# Fitting a minibinder to EutP

A phenylalanine sits on a helix of the ethanolamine utilization protein EutP, offering an aromatic ring amid leucines, polar groups and charges. That surface is the site for this 88-residue minibinder. None of these binders has been made or assayed, so every structure and outcome is a prediction.

Target sequence: MHPPIRYALLGPVEAGKSTLFHALGGGGAVRKTQALEYDAQGCIDTPGEFFSHPRLFHALINSTAECELLIYVHPANDLECRLPPGLLDVHGHRRVAVVISKTDLPDARPDAVEAMLRERGFGGDILRVCGLRPDSVAELKARLGLNPESAASSRQTA

Starting binder: GEEEDSEKFRKKYLKRQKEAEKKGKKLVKKVFGVDENRIKAIMYDPKDNVFLVLFESKDGDIILLDADADADDDSSNPDDYDYEVLRN

In silico complex, binder last:
């Protein structure tokens, strides 16, 4: 049996990271994160304020060095690309995925967000989630390889 | 093994992060006259061994303070510290 994949959530303020973090990790009260928050499995939620400043981005990368997966969370109604260039070149043992969040909003434009990220040069997995729907979160976990069975399969193909 | 090494890293990071929060709050109050309610984030960077404090000054500027994690910071003079004014 393989250990669960450890991941860190990154992204701007208001991306819905903390809601998604608790939905992925089994719950708890949603709160604004001003520092790193660990769950019981060692997964990390990060301060959105540090994500928005390039000088602070390296501190986020350094502080999440134990995580095999970095998840950039981008809201579906934000058409500004906030992807730091350094995230495109994240170290070879770590995987980067994008999760487009808040797909349920009336002004959500997930196709436009995906096209924007691809234009910026991101070539990894781009997935979508509505964090308020348990079936959407369960599908996301499976596609990211976060279930014990899915994690084993993902490592086998990598 | 790997799980034990990861746990050691996490415990050390959390200890240093607690130190960063305490030192950062004291520094911004002492040096910039800013209460902790204006602090947006505090983070320990383990690679550079620094405490990073992001806060709003009394004038409304967003400031990044970069403090050596192990230095004794006794001065109240902003010119003795490494900081950058960030504008949104």
């Amino acid at each position: 049996m393989h250990p669960p994949i450890r991941y860190a959530l990154l992204g701007p303020v208001e991306a819905g990271k903390s809601t998604l973090f608790h939905a992925l990790g089994g719950g708890g009260a949603v709160r604004k994160t001003q520092a790193l928050e660990y769950d019981a499995q060692g997964c990390i939620d990060t301060p959105g304020e540090f994500f928005s400043h390039p000088r602070l981005f390296h501190a986020l990368i350094n502080s999440t060095a134990e995580c095999e997966l970095l998840i950039y969370v981008h809201p579906a109604n934000d058409l500004e690309c906030r992807l730091p260039p350094g995230l495109l070149d994240v170290h070879g043992h770590r995987r980067v995925a994008v999760v487009i969040s808040k797909t349920d909003l009336p002004d959500a434009r997930p196709d436009a967000v995906e096209a924007m990220l691809r234009e910026r040069g991101f070539g990894g997995d781009i997935l979508r989630v509505c964090g308020l729907r348990p079936d959407s979160v369960a599908e996301l976990k499976a596609r990211l390889g976060l279930n014990p069975e899915s994690a084993a399969s993902s490592r086998q193909t990598a | 093994g790997e799980e034990e090494d990861s746990e050691k890293f996490r415990k050390k990071y959390l200890k240093r992060q607690k130190e960063a929060e305490k030192k950062g709050k004291k520094l911004v109050k002492k040096v910039f006259g800013v209460d902790e309610n204006r602090i947006k984030a505090i983070m320990y960077d383990p690679k550079d061994n620094v405490f990073l404090v992001l806060f709003e000054s009394k004038d409304g500027d967003i400031i990044l303070l970069d403090a050596d994690a192990d230095a004794d910071d006794d001065s109240s003079n902003p010119d003795d510290y490494d900081y950058e004014v960030l504008r949104n």

Each round makes one mutation in the best design so far and is judged against that design.

## Round 1: M43E

M43E is predicted to be helpful and is carried forward. On the binder's first strand, methionine lies against target L36, F50, A59 and L60. Glutamate keeps only F50 from that set but hydrogen-bonds to target S63.

The binder's first helix also changes contacts: L14 reaches target R31, Q17 meets target T33, and E21 hydrogen-bonds to the backbone of target Q34, while R10 loses a backbone hydrogen bond to target E66. The gain may come from this wider adjustment as well as the bond to S63.

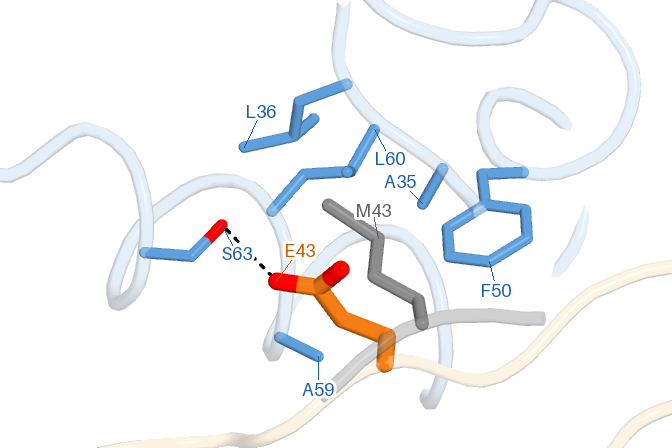
M43E, with the old side chain in gray, the new one in orange, and target residues including F50 and S63 in blue. Here and below, any dashes link polar atoms that lie close in one sampled model; the description keeps to bonds found in a majority of the models.

## Round 2: L14R

L14R is predicted to be very harmful. The binder's helix leucine rests against target R31 and Y38, and with arginine no reliable binding arrangement emerges. Placing another positive charge beside R31 is a likely cause.

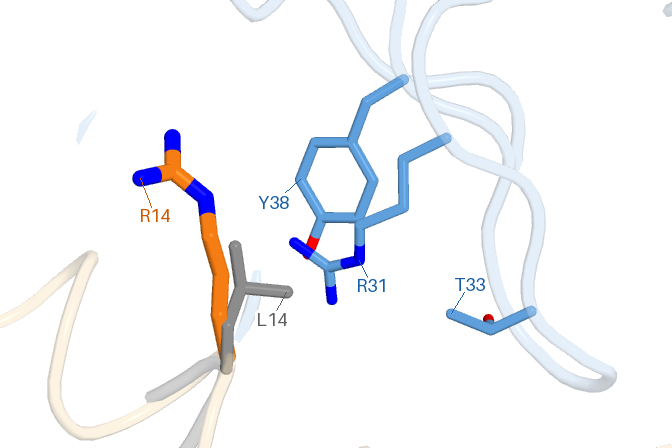
L14R beside target R31, T33 and Y38.

## Round 3: L64K

For L64K, the prediction is strongly harmful. Leucine on the binder's third strand contacts target R55 and L56, whereas the lysine variant cannot be placed with confidence. Lysine probably suits neither the positive arginine nor the greasy leucine.

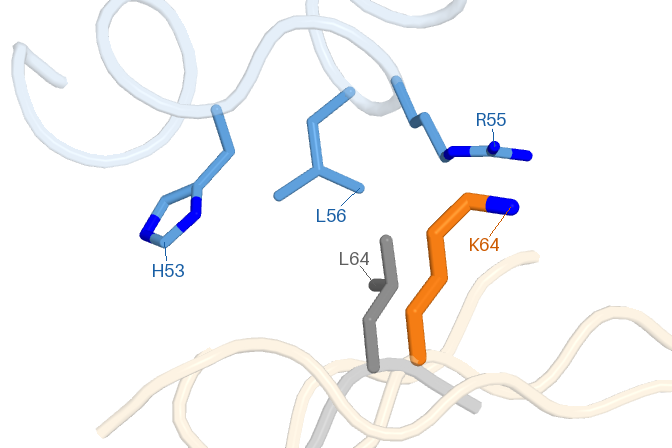
L64K with target H53, R55 and L56.

## Round 4: L52D

L52D is predicted to be harmful. Leucine on the binder's second strand touches target R55 and L56, and aspartate retains only L56. A new salt bridge between binder E7 and target R6 does not compensate, suggesting that nonpolar cover matters here.

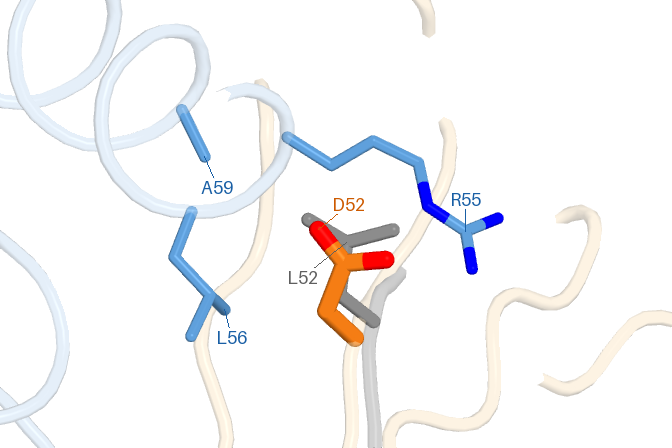
L52D near target R55, L56 and A59.

## Round 5: A41I

A41I is predicted to be very helpful, and it joins M43E in the best design so far. Alanine on the binder's first strand touches only target F50, while isoleucine reaches E49 too. The larger, branched side chain plausibly fills spare room beside the ring, and it is a natural fit for a strand. Elsewhere, binder L64 trades target R55 for H53.

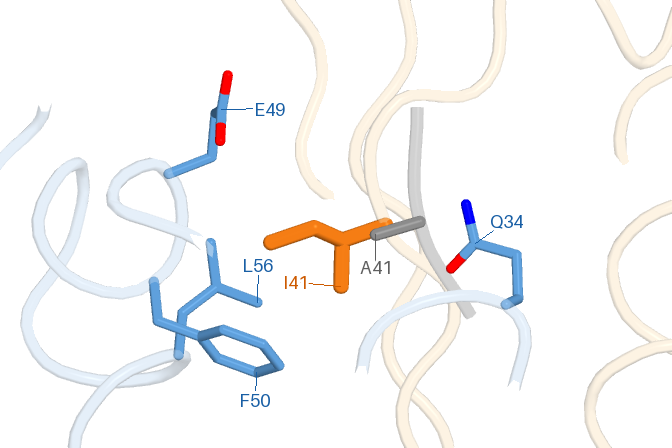
A41I among target Q34, E49, F50 and L56.

## Round 6: E43D

Shortening the side chain with E43D is predicted to be very harmful. The binder's glutamate contacts target F50 and hydrogen-bonds to S63, but aspartate yields no dependable complex. Since the charge is unchanged, the missing methylene probably supplies necessary reach.

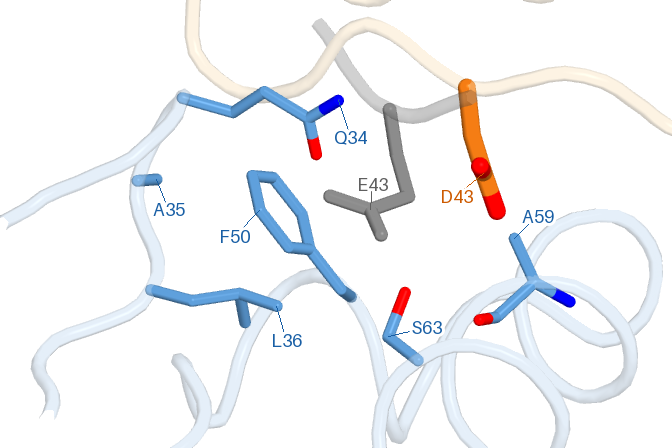
E43D with target residues including L36, F50 and S63.

## Round 7: L54R

L54R comes out as strongly harmful in the prediction. This leucine on the binder's second strand leans on target L56, and the arginine variant has no convincing placement. A long, charged group presumably disrupts the hydrophobic pairing.

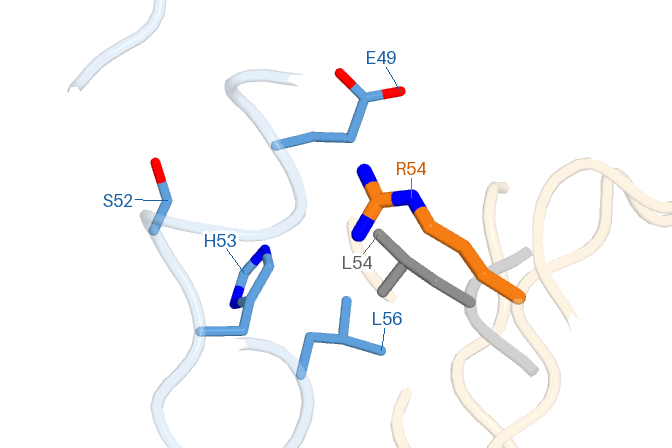
L54R near target E49, S52, H53 and L56.

## Round 8: Y13S

Y13S is predicted to do substantial harm. Tyrosine on the binder's helix spans target L36 and S63, while serine holds no consistent contact. Binder F9 also loses target S63 and E66, and binder R10 loses target Y38, so the tyrosine may help seat this whole stretch of helix.

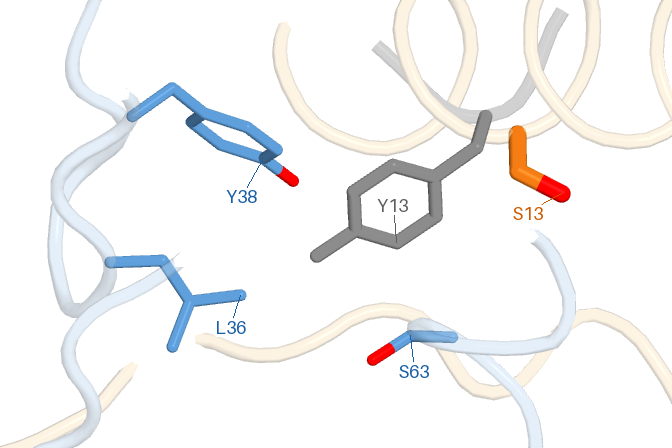
Y13S beside target L36, Y38 and S63.

## Round 9: E21Y

The predicted effect of E21Y is very harmful. Glutamate on the binder's helix lies against target Q34 and hydrogen-bonds to its backbone, whereas tyrosine only grazes that residue. Binder R10 also loses contacts with target G42 and E66. The backbone bond may be a tether that a bulky ring cannot reproduce.

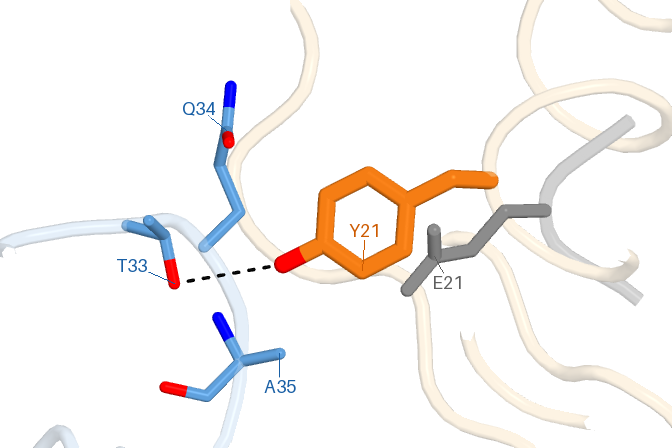
E21Y alongside target T33, Q34 and A35.

## Round 10: L52N

L52N is predicted to be very harmful. The binder's leucine contacts with target R55 and L56 give way to glancing ones with L56 and A59, and binder D45 and D48 lose their salt bridges to R55. Both charged and neutral polar replacements fare poorly, which points to a need for hydrophobic packing.

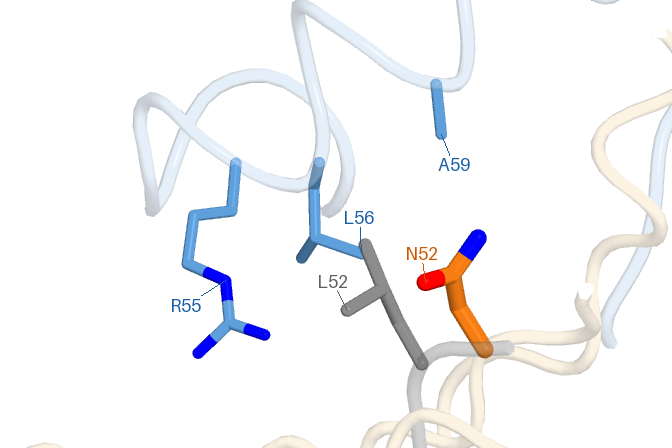
L52N with target R55, L56 and A59.

## Round 11: R10D

Reversing a charge with R10D is predicted to be harmless, but it brings no clear gain and is not kept. Arginine on the binder's helix touches target Y38, hydrogen-bonds to the G42 backbone and pairs with E66, though it sits near the positive target R6. Aspartate instead forms a salt bridge with R6.

Binder S6 gains target E66, while binder F9 and Y13 lose target S63 and L36, respectively. Turning repulsion into attraction seems to offset the losses.

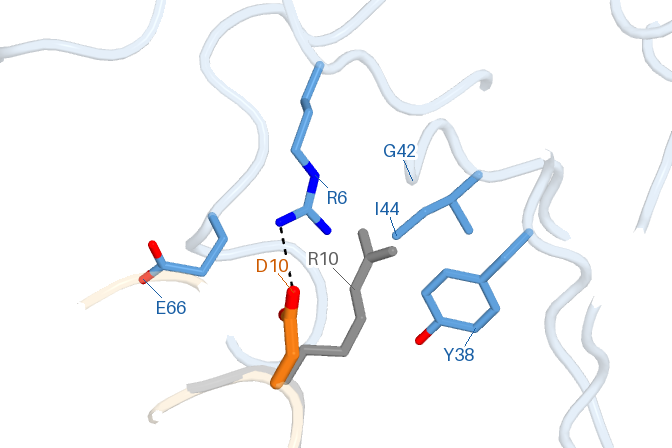
R10D among target R6, Y38, G42, I44 and E66.

## Round 12: L64S

L64S is expected to be strongly harmful. The binder's leucine now sits against target H53 and L56, while serine merely brushes R55. Together with the lysine result, this suggests that the position needs nonpolar bulk.

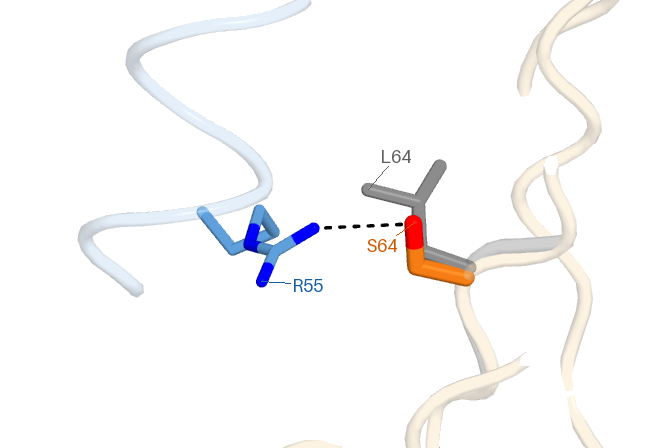
L64S near target R55, with the old binder laid onto the new pose.

## Round 13: S6E

S6E is predicted to be very harmful. Serine on the binder's helix hydrogen-bonds to target R6. Glutamate could in principle pair with that arginine, yet it finds no lasting partner. Binder F9 loses target E66, and binder R10 loses target Y38 and its bond to G42. The longer side chain may not fit the local geometry.

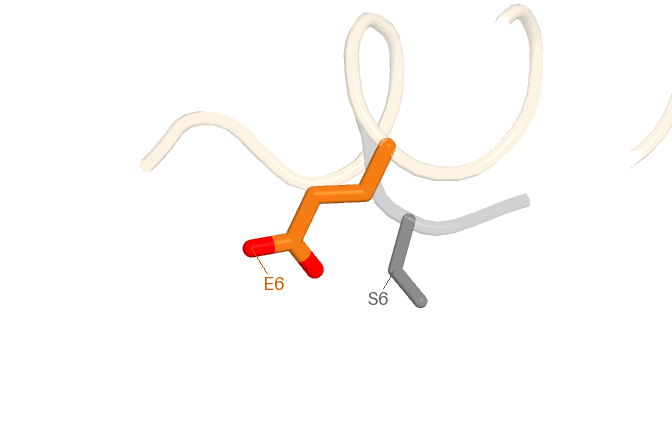
S6E with the old binder laid onto the new pose and no target residue close enough to draw.

## Round 14: E84Y

With E84Y, the predicted harm is large. Glutamate on the binder's fourth strand hydrogen-bonds to target H53, and tyrosine leaves the binding arrangement uncertain. The lost bond, lost charge or added bulk could be responsible, but the contacts do not say which.

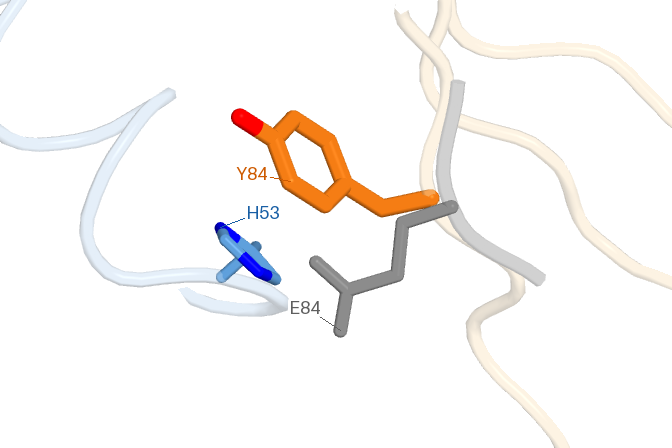
E84Y beside target H53, with the variant laid onto the earlier design's pose.

## Round 15: L14D

L14D is predicted to be harmless, about level with the best design so far, and is not adopted. The binder swaps leucine's contacts with target R31 and Y38 for a salt bridge to R31. Binder I41 gains target L56, while binder R10 loses target Y38 and G42. Set beside L14R, this suggests that the sign of the charge matters more than hydrophobicity here.

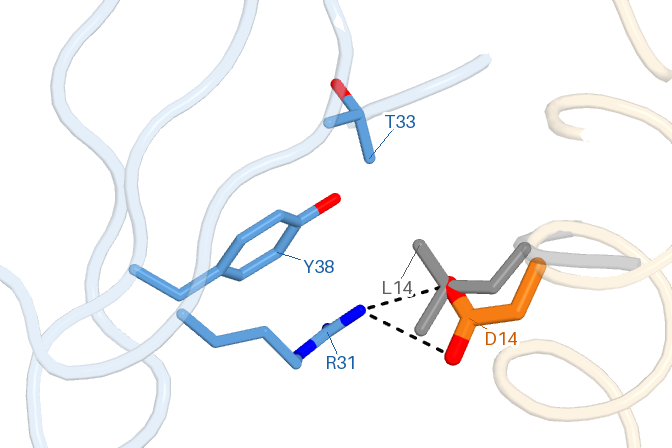
L14D with target R31, T33 and Y38.

## Round 16: R10E

R10E is harmless by prediction but no real improvement, so arginine stays. Glutamate exchanges the binder's contacts with target Y38, G42 and E66 for salt bridges to target R6 and R31. As with aspartate, binder F9 loses target S63 and binder Y13 loses target L36. The trade again appears even.

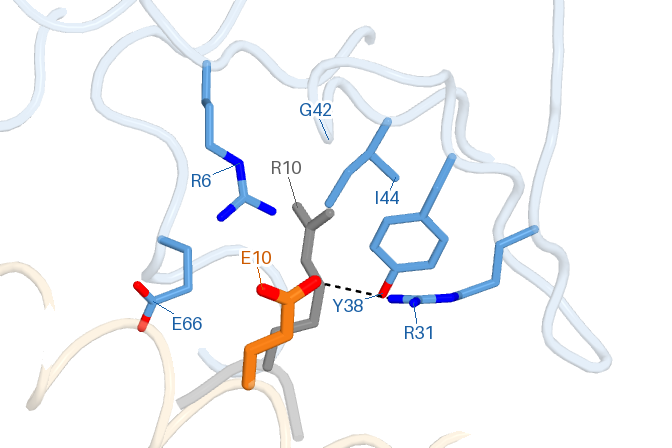
R10E amid target residues including R6, R31, Y38 and E66.

## Round 17: Y13F

Y13F is predicted to be very harmful. The binder's tyrosine contacts target L36 and S63, and removing just its hydroxyl leaves no trustworthy placement. With serine also faring badly, the complete side chain seems necessary, although no hydrogen bond to the target appears that would explain the hydroxyl's role.

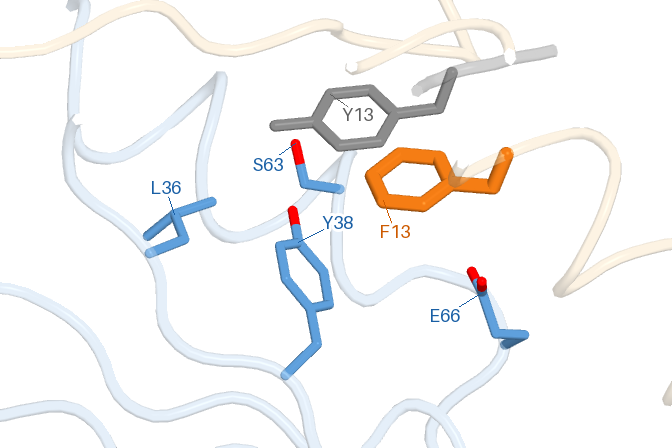
Y13F near target L36, Y38, S63 and E66.

## Round 18: I41M

The prediction for I41M is strongly harmful. The binder's isoleucine fits against target E49 and F50, while methionine gives no well-defined complex. Both are hydrophobic, so shape is the likely difference: alanine seems too small, and methionine too long or flexible.

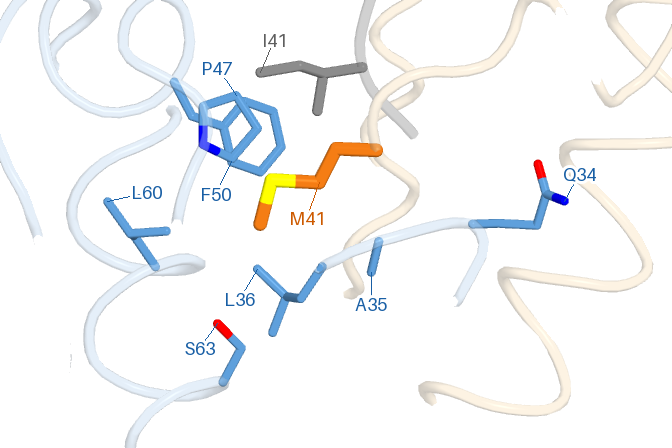
I41M with target residues including L36, P47, F50 and L60.

## The best design

The best design overall carries M43E and A41I. It is predicted to be far better than the start, with a confidently modelled interface.

Final binder: GEEEDSEKFRKKYLKRQKEAEKKGKKLVKKVFGVDENRIKIIEYDPKDNVFLVLFESKDGDIILLDADADADDDSSNPDDYDYEVLRN

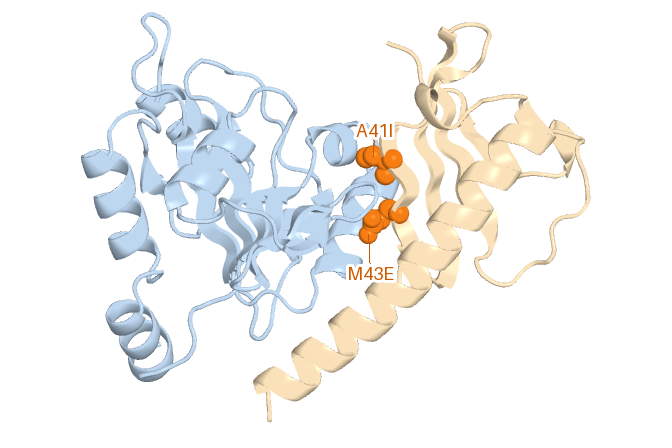
The final complex, with the target in pale blue, the binder in pale orange, and the side chains changed by A41I and M43E as orange spheres.

## What EutP wants from a binder

Beside target F50, the predictions favor a branched isoleucine at binder position 41 and a glutamate at 43, long enough to reach target S63. Around target L56, they favor leucines at binder positions 52, 54 and 64. Acidic binder residues border that patch, with D45, D48 and D66 pairing with target R55 and E84 bonding to target H53, though only E84 is probed directly.

On the binder's helix, the predictions favor a small serine at 6, an intact tyrosine at 13 and a glutamate at 21. There is more freedom at binder positions 10 and 14, where acids can pair with target arginines at little predicted cost.

The predictions argue against positive charge at binder positions 14, 54 and 64, polar replacements in the leucine patch, and tyrosine in place of the hydrogen-bonding glutamates at 21 and 84. At positions 13, 41 and 43, they disfavor even the chemically similar swaps tried.